# Side-chain replacements in a minibinder for a YolD-like protein

The target is a YolD-like family protein from Bacillaceae.

Target sequence: MIRDRGLKKWKGFFMPEHISMLNKCYVDGKKLKKPVIDEQEFEEIGVIVMESLNYLVQIKLTVWQEGYFKYHSGVVSKVDQLMKYILLEIEGRNERIMIGNITGAERI

Starting binder sequence: SLMELVELITRLTPIFIQMVKRLLEQMEKEVEESKDEKEKVEIVEETVDRIGKLASYFNYLVQTLIERYKEKNQ

In silico complex, binder last:
């Protein structure tokens, strides 16, 4: 498969690199506000997380952290509602993700 | 709106119930296949623990939706 398709990588403009470029306008000392997820999006993310926890399905999470979007893929191994985080198991290691920072989820 | 909240909870709840039903069906199958009473008890304990964790997360989702509605209407 050819890496270049004649277009200037339109997927790259809508992927994490594009989001990082938007963050360049961030003013030091006054971080951009975290994106707000509406109630329907919150529910949809919750369902996908529950499916991963219950059925051990691999999922991809979009996480807003310190002004950037990060992507993590793995299986949810734990949810801690008191401390409001999940553990996502990635290649045998757990990544702690604050639930309030999850802005997207999709099934793999 | 309050109707959107009700619709989300109404949609989310059957999904949770189906997950619990599947866990209970799997438990029943594993207990039936086991030859050891100690193993049977362990299967039941593990299933109940998993249901409890799933229920805790479901409750968190519902409570968060309710809290967001309250904040918008105060």

The structures and binding effects described here, however plausible, are computed predictions and have not been measured.

## Trial 1: Leu65→Lys

Leu65→Lys is predicted to be deleterious relative to the starting design. Leu65, on the binder's second helix, rests against target Glu39 and Phe42. A lysine might seem a good partner for the glutamate, but this variant cannot be placed reliably on the target, so it offers no contacts to inspect. Presumably the phenyl ring needs a nonpolar neighbour. The starting design remains the current lead.

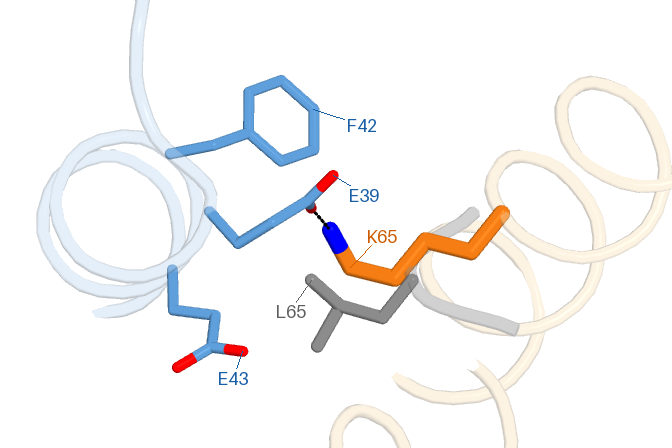
Leu65→Lys, with the old side chain in gray, the new one in orange, and target Glu39, Phe42 and Glu43 in blue. Each close-up shows one of several predicted models, with close polar atoms joined by dashes; the text goes by what most predictions agree on, which may be fewer bonds.

## Trial 2: Leu8→Arg + Arg22→Asp

With Leu8→Arg + Arg22→Asp, both on the first helix, predicted affinity is much higher. Binder Leu8 lies against target Glu39, Gln40 and Glu43, a very polar setting for a leucine. Arginine still touches Glu39 and Gln40 and forms a salt bridge with Glu43. At binder position 22, aspartate keeps the old arginine's contact with target Tyr55 and adds a hydrogen bond to it.

Elsewhere, binder Met19 gains a backbone hydrogen bond with target Asn54 and binder Phe58 meets target Met50, while binder Leu12 loses its backbone hydrogen bond with Glu43. Both replacements make chemical sense, and their shares of the gain cannot be separated. The pair is carried forward in the current lead.

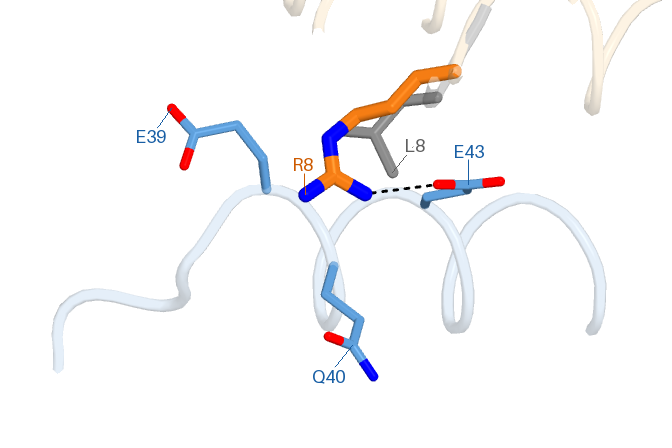
Leu8→Arg beside target Glu39, Gln40 and Glu43.

## Trial 3: Leu2→Met

Leu2→Met is predicted to be neutral. The position lies at the binder's N-terminal end, where neither side chain makes lasting contact with the target, so exchanging one nonpolar residue for another probably changes little. The current lead keeps Leu2.

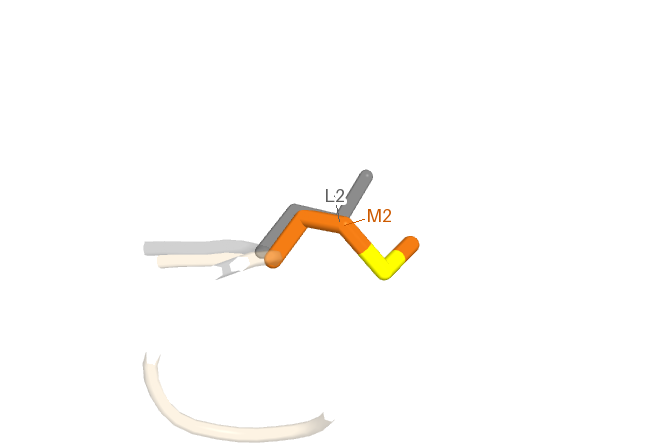
Leu2→Met, with no target residue near enough to be drawn.

## Trial 4: Arg11→Asp

Arg11→Asp is expected to hurt. Arg11, on the binder's first helix, forms a salt bridge with target Glu43. Aspartate removes that pairing and puts a negative charge close to the same carboxylate, making repulsion a likely cause. Arg11 stays.

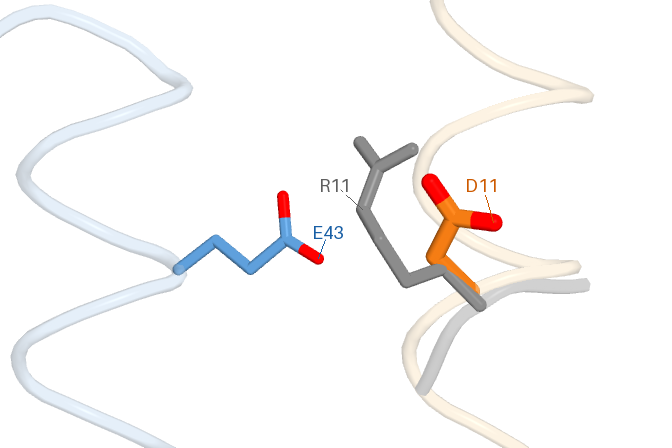
Arg11→Asp next to target Glu43.

## Trial 5: Lys53→Asn

Lys53→Asn, on the second helix, is predicted to be beneficial. The lysine only grazes target Leu53. Asparagine settles against target Leu53 and Lys78 and hydrogen-bonds to the backbone of target Val79. A short, neutral amide suits an exposed strand backbone, and it may also help to have no positive charge near Lys78.

The neighbours adjust too. Binder Leu54 reaches target Leu53, binder Tyr57 reaches target Ile86, and contact with target Gln81 passes from binder Tyr60 to Ser56. Asn53 joins the current lead.

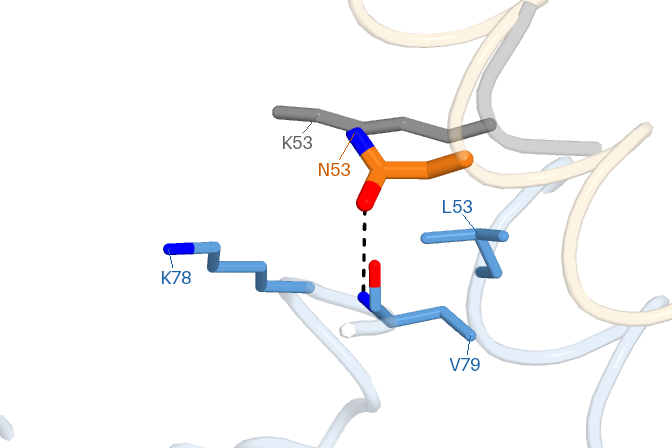
Lys53→Asn with target Leu53, Lys78 and Val79.

## Trial 6: Met19→Trp

Predicted affinity is much lower with Met19→Trp. This first-helix methionine lies among target Met50, Glu51, Asn54 and Tyr55. Tryptophan touches all of them, adds target Val47 and hydrogen-bonds to Tyr55, but the backbone hydrogen bond with Asn54 disappears. Binder Leu54 also parts from Asn54, and binder Arg8 from target Gln40.

The contacts alone hardly explain so large a penalty. Perhaps the rigid indole disturbs a fit that flexible methionine allows. Met19 is retained.

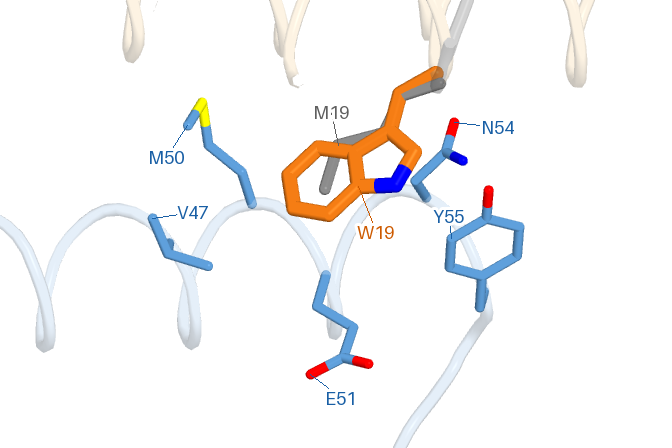
Met19→Trp among target Val47, Met50, Glu51, Asn54 and Tyr55.

## Trial 7: Leu23→Ile

The replacement Leu23→Ile is predicted to be harmless, though it brings no gain. From the first helix, either isomer presents a nonpolar surface to target Asn54, so the local chemistry is much the same. Binder Arg8 loses touch with target Gln40 at no evident cost. The current lead is unchanged.

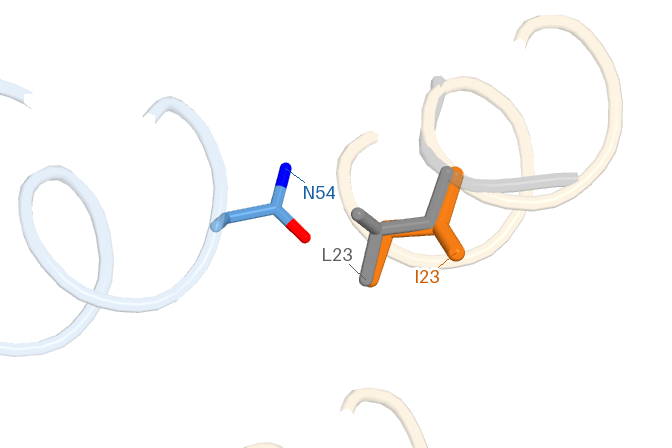
Leu23→Ile near target Asn54, with the old binder superimposed on the new pose.

## Trial 8: Arg8→Ala + Phe58→Asp

Together, Arg8→Ala + Phe58→Asp are predicted to be strongly deleterious. Alanine gives up the arginine's salt bridge with target Glu43 and its contacts with Glu39 and Gln40, leaving only a glancing approach to Glu43. On the second helix, aspartate scarcely reaches target Met50, which the phenyl ring had covered. Binder Tyr57 also loses target Ile86.

Removing a charge pair and placing a carboxylate beside a nonpolar patch could each be costly, and this trial cannot distinguish them. Neither replacement is kept.

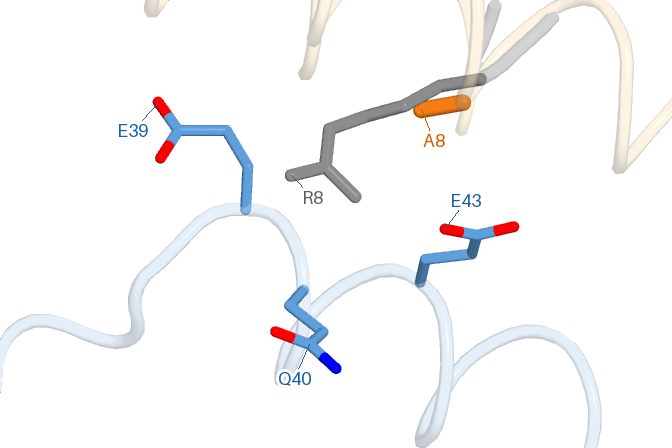
Arg8→Ala with target Glu39, Gln40 and Glu43.

## Trial 9: Leu54→Ala

Leu54→Ala is expected to hurt badly. Binder Leu54 extends from the second helix to target Met50, Leu53 and Asn54, whereas alanine merely brushes the last two. Other binder residues lose contacts as well: Met19 its backbone hydrogen bond with target Asn54, Tyr57 its contact with target Ile86, and Phe58 its contact with target Met50.

A new contact between binder Ile15 and target Val47 does not compensate. The leucine's bulk appears both to fill space and to keep its neighbours seated, and it stays in the current lead.

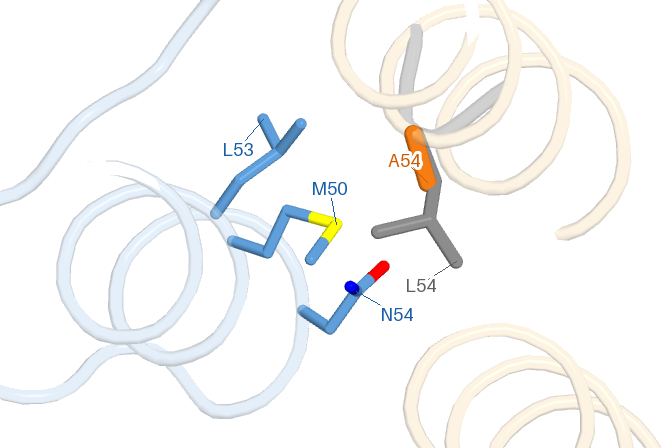
Leu54→Ala facing target Met50, Leu53 and Asn54.

## Trial 10: Arg50→Gly + Tyr60→Lys

The second-helix pair Arg50→Gly + Tyr60→Lys is predicted to be very harmful. In the current lead, Arg50 hydrogen-bonds to the backbone of target Asn54, and Tyr60 lies against target Phe42 and Ile99. The variant yields no trustworthy model of the complex. Glycine may destabilize the helix, and lysine may be a poor substitute for a ring on a nonpolar surface, but neither effect is isolated. Both replacements are dropped.

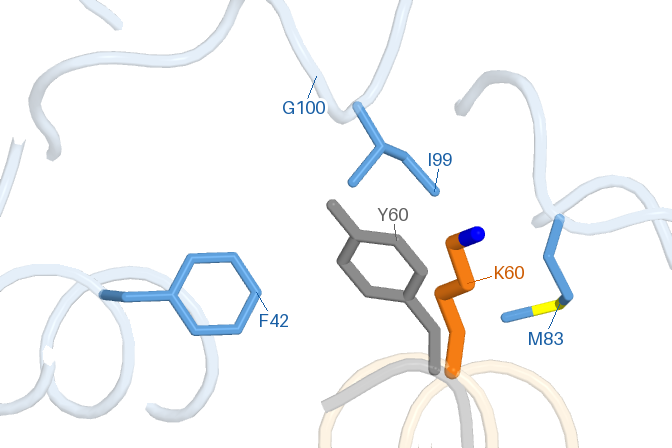
Tyr60→Lys with target Phe42, Met83, Ile99 and Gly100.

## Trial 11: Asn53→Glu + Arg68→Leu

For Asn53→Glu + Arg68→Leu, predicted affinity is lower. Glutamate gains a salt bridge with target Lys78 but forfeits the asparagine's contact with target Leu53 and its hydrogen bond to the Val79 backbone. Near the end of the second helix, leucine keeps the arginine's contact with target Glu39 while losing Phe42 and the hydrogen bond to the Ile37 backbone.

Binder Arg50 gains target Leu53, binder Tyr60 takes over from Ser56 at target Gln81, and binder Tyr57 leaves target Ile86. Either replacement could be responsible, and the new salt bridge apparently cannot offset the combined losses. The current lead stands.

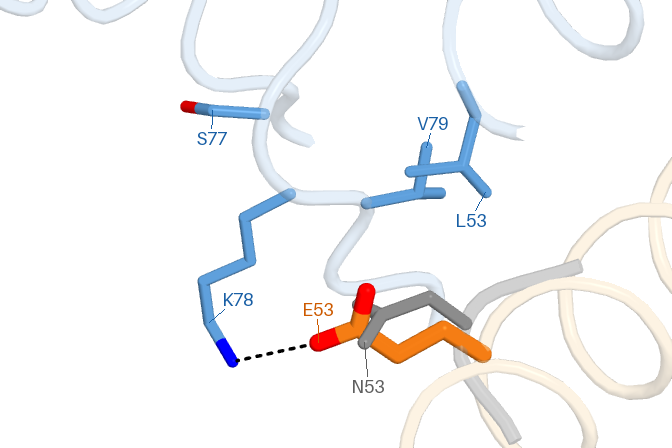
Asn53→Glu alongside target Leu53, Ser77, Lys78 and Val79.

## Trial 12: Arg68→Tyr

Arg68→Tyr is predicted to be harmful. Tyrosine preserves the hydrogen bond to the backbone of target Ile37 and the contacts with Glu39 and Phe42, and it adds packing against Ile37 and Asp38.

Charge is therefore a likelier explanation than fit. The replacement removes a positive group from an acidic stretch of the target, and binder Glu4 now sits close to target Glu39. Binder Tyr57 also loses target Ile86. Arg68 remains.

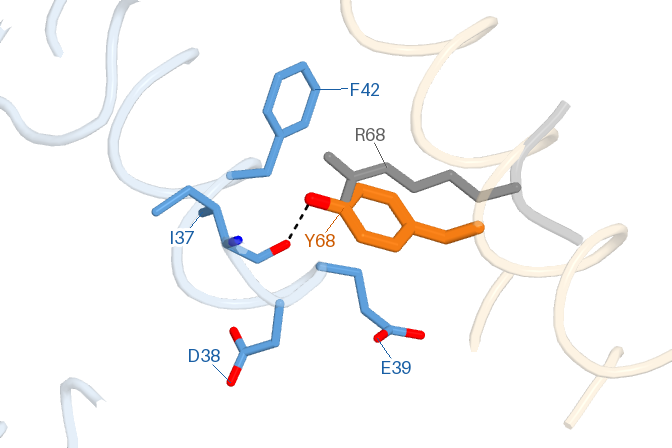
Arg68→Tyr beside target Ile37, Asp38, Glu39 and Phe42.

## Trial 13: Leu23→Ser

Leu23→Ser is expected to help. Where leucine simply leans on target Asn54, serine forms a hydrogen bond with it. Since isoleucine makes no appreciable difference here, the gain plausibly comes from giving the asparagine a small polar partner.

Binder Arg50 exchanges its hydrogen bond to the Asn54 backbone for a packing contact, binder Tyr60 picks up target Lys84, and binder Arg8 lets go of target Gln40. Ser23 becomes part of the current lead.

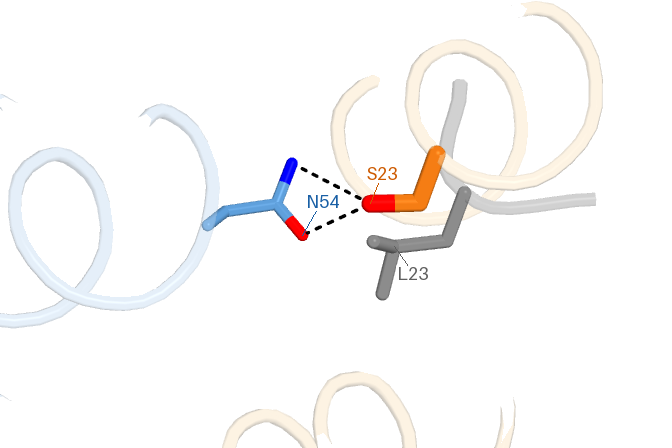
Leu23→Ser next to target Asn54.

## Trial 14: Leu12→His

Predicted affinity is lower with Leu12→His. Leu12, on the binder's first helix, rests against target Glu43, and histidine keeps that contact while adding a hydrogen bond. Binder Leu65 also reaches Glu43, and binder Asn59 replaces Ser56 against target Gln81.

These changes do not explain the loss. One possibility is that the new bond fails to repay the cost of stripping water from a polar ring. Leu12 is kept.

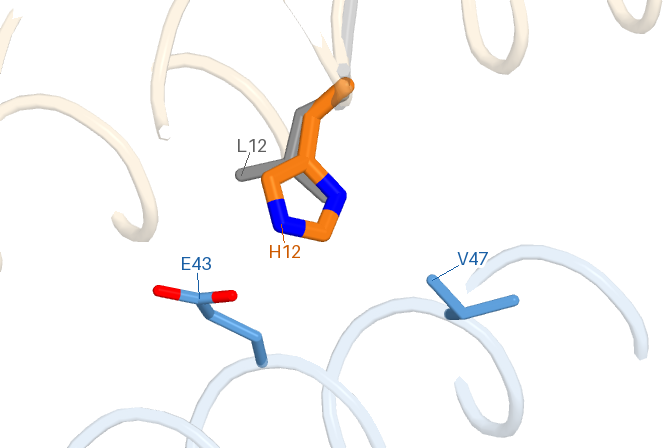
Leu12→His with target Glu43 and Val47.

## Trial 15: Leu54→Ala + Phe58→Leu

Leu54→Ala + Phe58→Leu is predicted to be highly deleterious. Alanine retains only marginal contact with target Met50 and Leu53 and loses Asn54, while leucine at binder position 58 still meets Met50. Binder Arg50 shifts from target Asn54 to Leu56, and target Gln81 again passes from binder Ser56 to Asn59.

Leu54→Ala alone carries a large penalty in trial 9, so it probably accounts for much of this one. Leu58 provides no rescue, although its own effect is unknown. Neither goes forward.

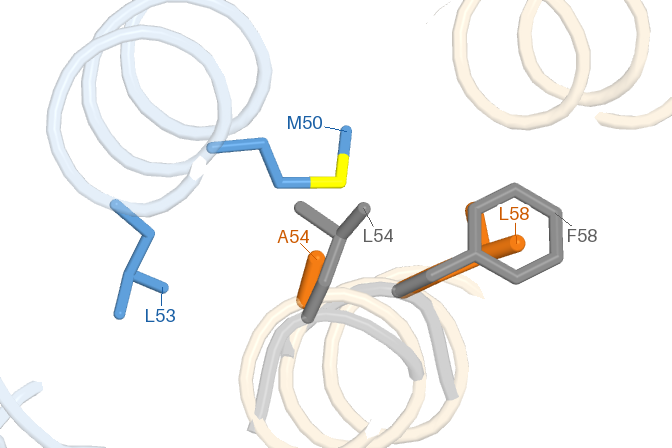
Leu54→Ala + Phe58→Leu at target Met50 and Leu53, with the old binder superimposed on the new pose.

## Trial 16: Ser56→Glu

Ser56→Glu is predicted to be neutral. This second-helix serine touches target Val79 and Gln81. Glutamate hydrogen-bonds to the Gln81 backbone but brings its charge near target Asp80, and these effects may cancel. Binder Asn59 and Tyr60 both gain contact with Gln81, and Tyr60 leaves target Lys84. The current lead keeps Ser56.

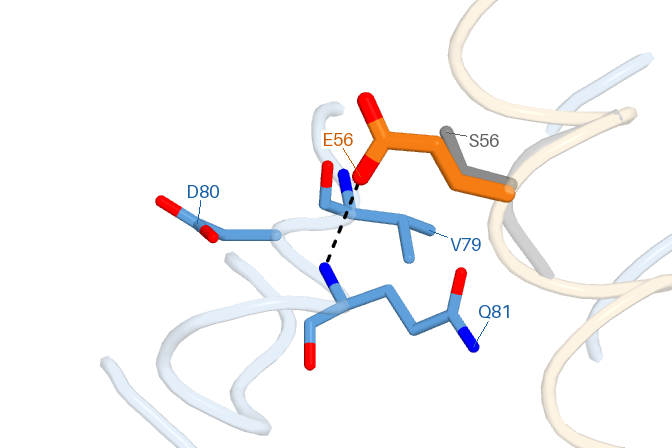
Ser56→Glu near target Val79, Asp80 and Gln81.

## Trial 17: Arg11→Tyr

With Arg11→Tyr, predicted affinity is essentially unchanged. The salt bridge with target Glu43 gives way to packing against the same residue. Binder Arg8 regains target Gln40, binder Asn59 takes Ser56's place at target Gln81, and binder Tyr60 loses target Lys84.

Read alongside trial 4, this suggests that a large neutral side chain can stand in for the salt bridge, whereas a short acidic one cannot. The replacement is not adopted.

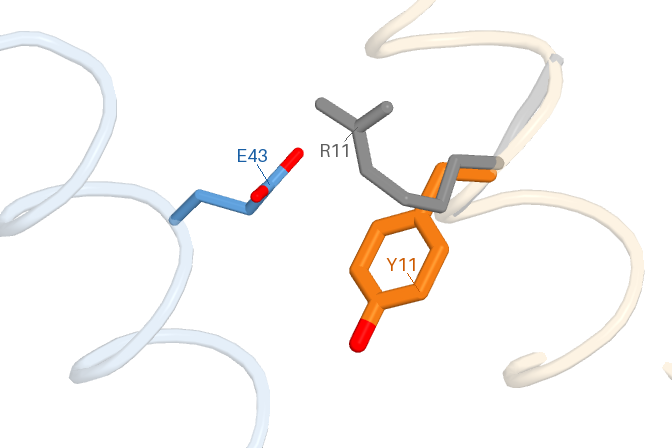
Arg11→Tyr beside target Glu43.

## Trial 18: Tyr57→Trp

Tyr57→Trp is expected neither to help nor to hurt. Binder Tyr57, midway along the interface of the second helix, occupies a nonpolar site formed by target Gly46, Val49, Met50, Val79, Ile86 and Ile99. Tryptophan reaches the same residues and adds a hydrogen bond to the Gly46 backbone.

However, binder Asn53 and Leu54 both lose target Leu53, which may offset the new bond, and target Gln81 again switches from binder Ser56 to Asn59. The site seems to accept either ring, and Tyr57 stays.

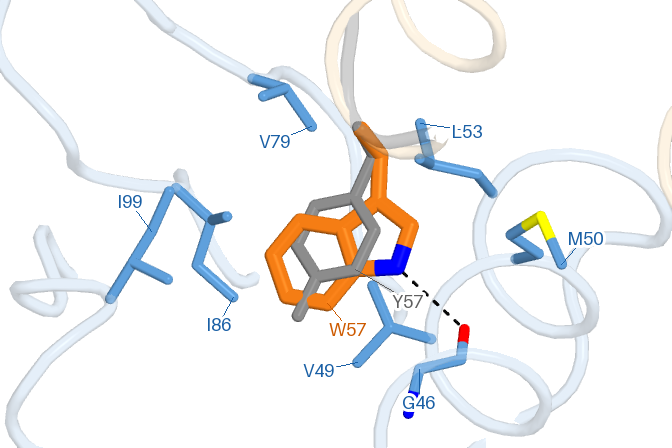
Tyr57→Trp among target Gly46, Val49, Met50, Leu53, Val79, Ile86 and Ile99.

## The final design and what the target wants

The best design overall is the one from trial 13, carrying Leu8→Arg + Arg22→Asp + Leu23→Ser + Lys53→Asn. Its predicted affinity is much higher than that of the starting design, and its interface is modelled with confidence.

Final binder sequence: SLMELVERITRLTPIFIQMVKDSLEQMEKEVEESKDEKEKVEIVEETVDRIGNLASYFNYLVQTLIERYKEKNQ

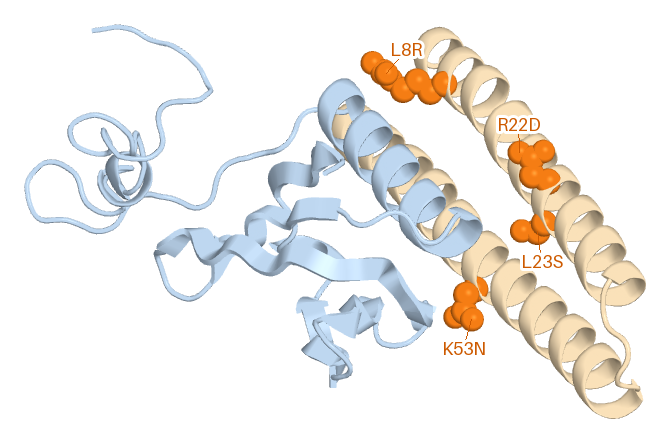
The final complex, with the target in pale blue, the binder in pale orange, and side chains that differ from the start as orange spheres.

The predictions favor a well-fitted nonpolar centre over target Phe42, Met50 and Leu53. On the binder, that means leucine at 54 and 65, flexible methionine at 19, and a large aromatic residue at 57. Binder Phe58 and Tyr60 belong to this surface but are changed only in pairs, while Leu61 and Thr64 are untested.

At the acidic patch around target Glu39 and Glu43, they favor arginine at binder position 68, arginine or tyrosine at 11, and leucine over histidine at 12. Toward the other end of the interface, they favor short hydrogen-bonding side chains: binder Ser23 for target Asn54, and binder Asn53 for the backbone of target Val79. Binder Arg8 and Asp22, facing target Glu43 and Tyr55 respectively, are supported as a pair.

The changes to avoid in the binder are shrinking Leu54, putting a bulky ring at 19, placing an acid at 11, introducing lysine at 65 and removing the charge at 68. An extra hydrogen bond or salt bridge is not enough in itself, and the predictions tend to reward one only when the surrounding packing and charge balance are preserved.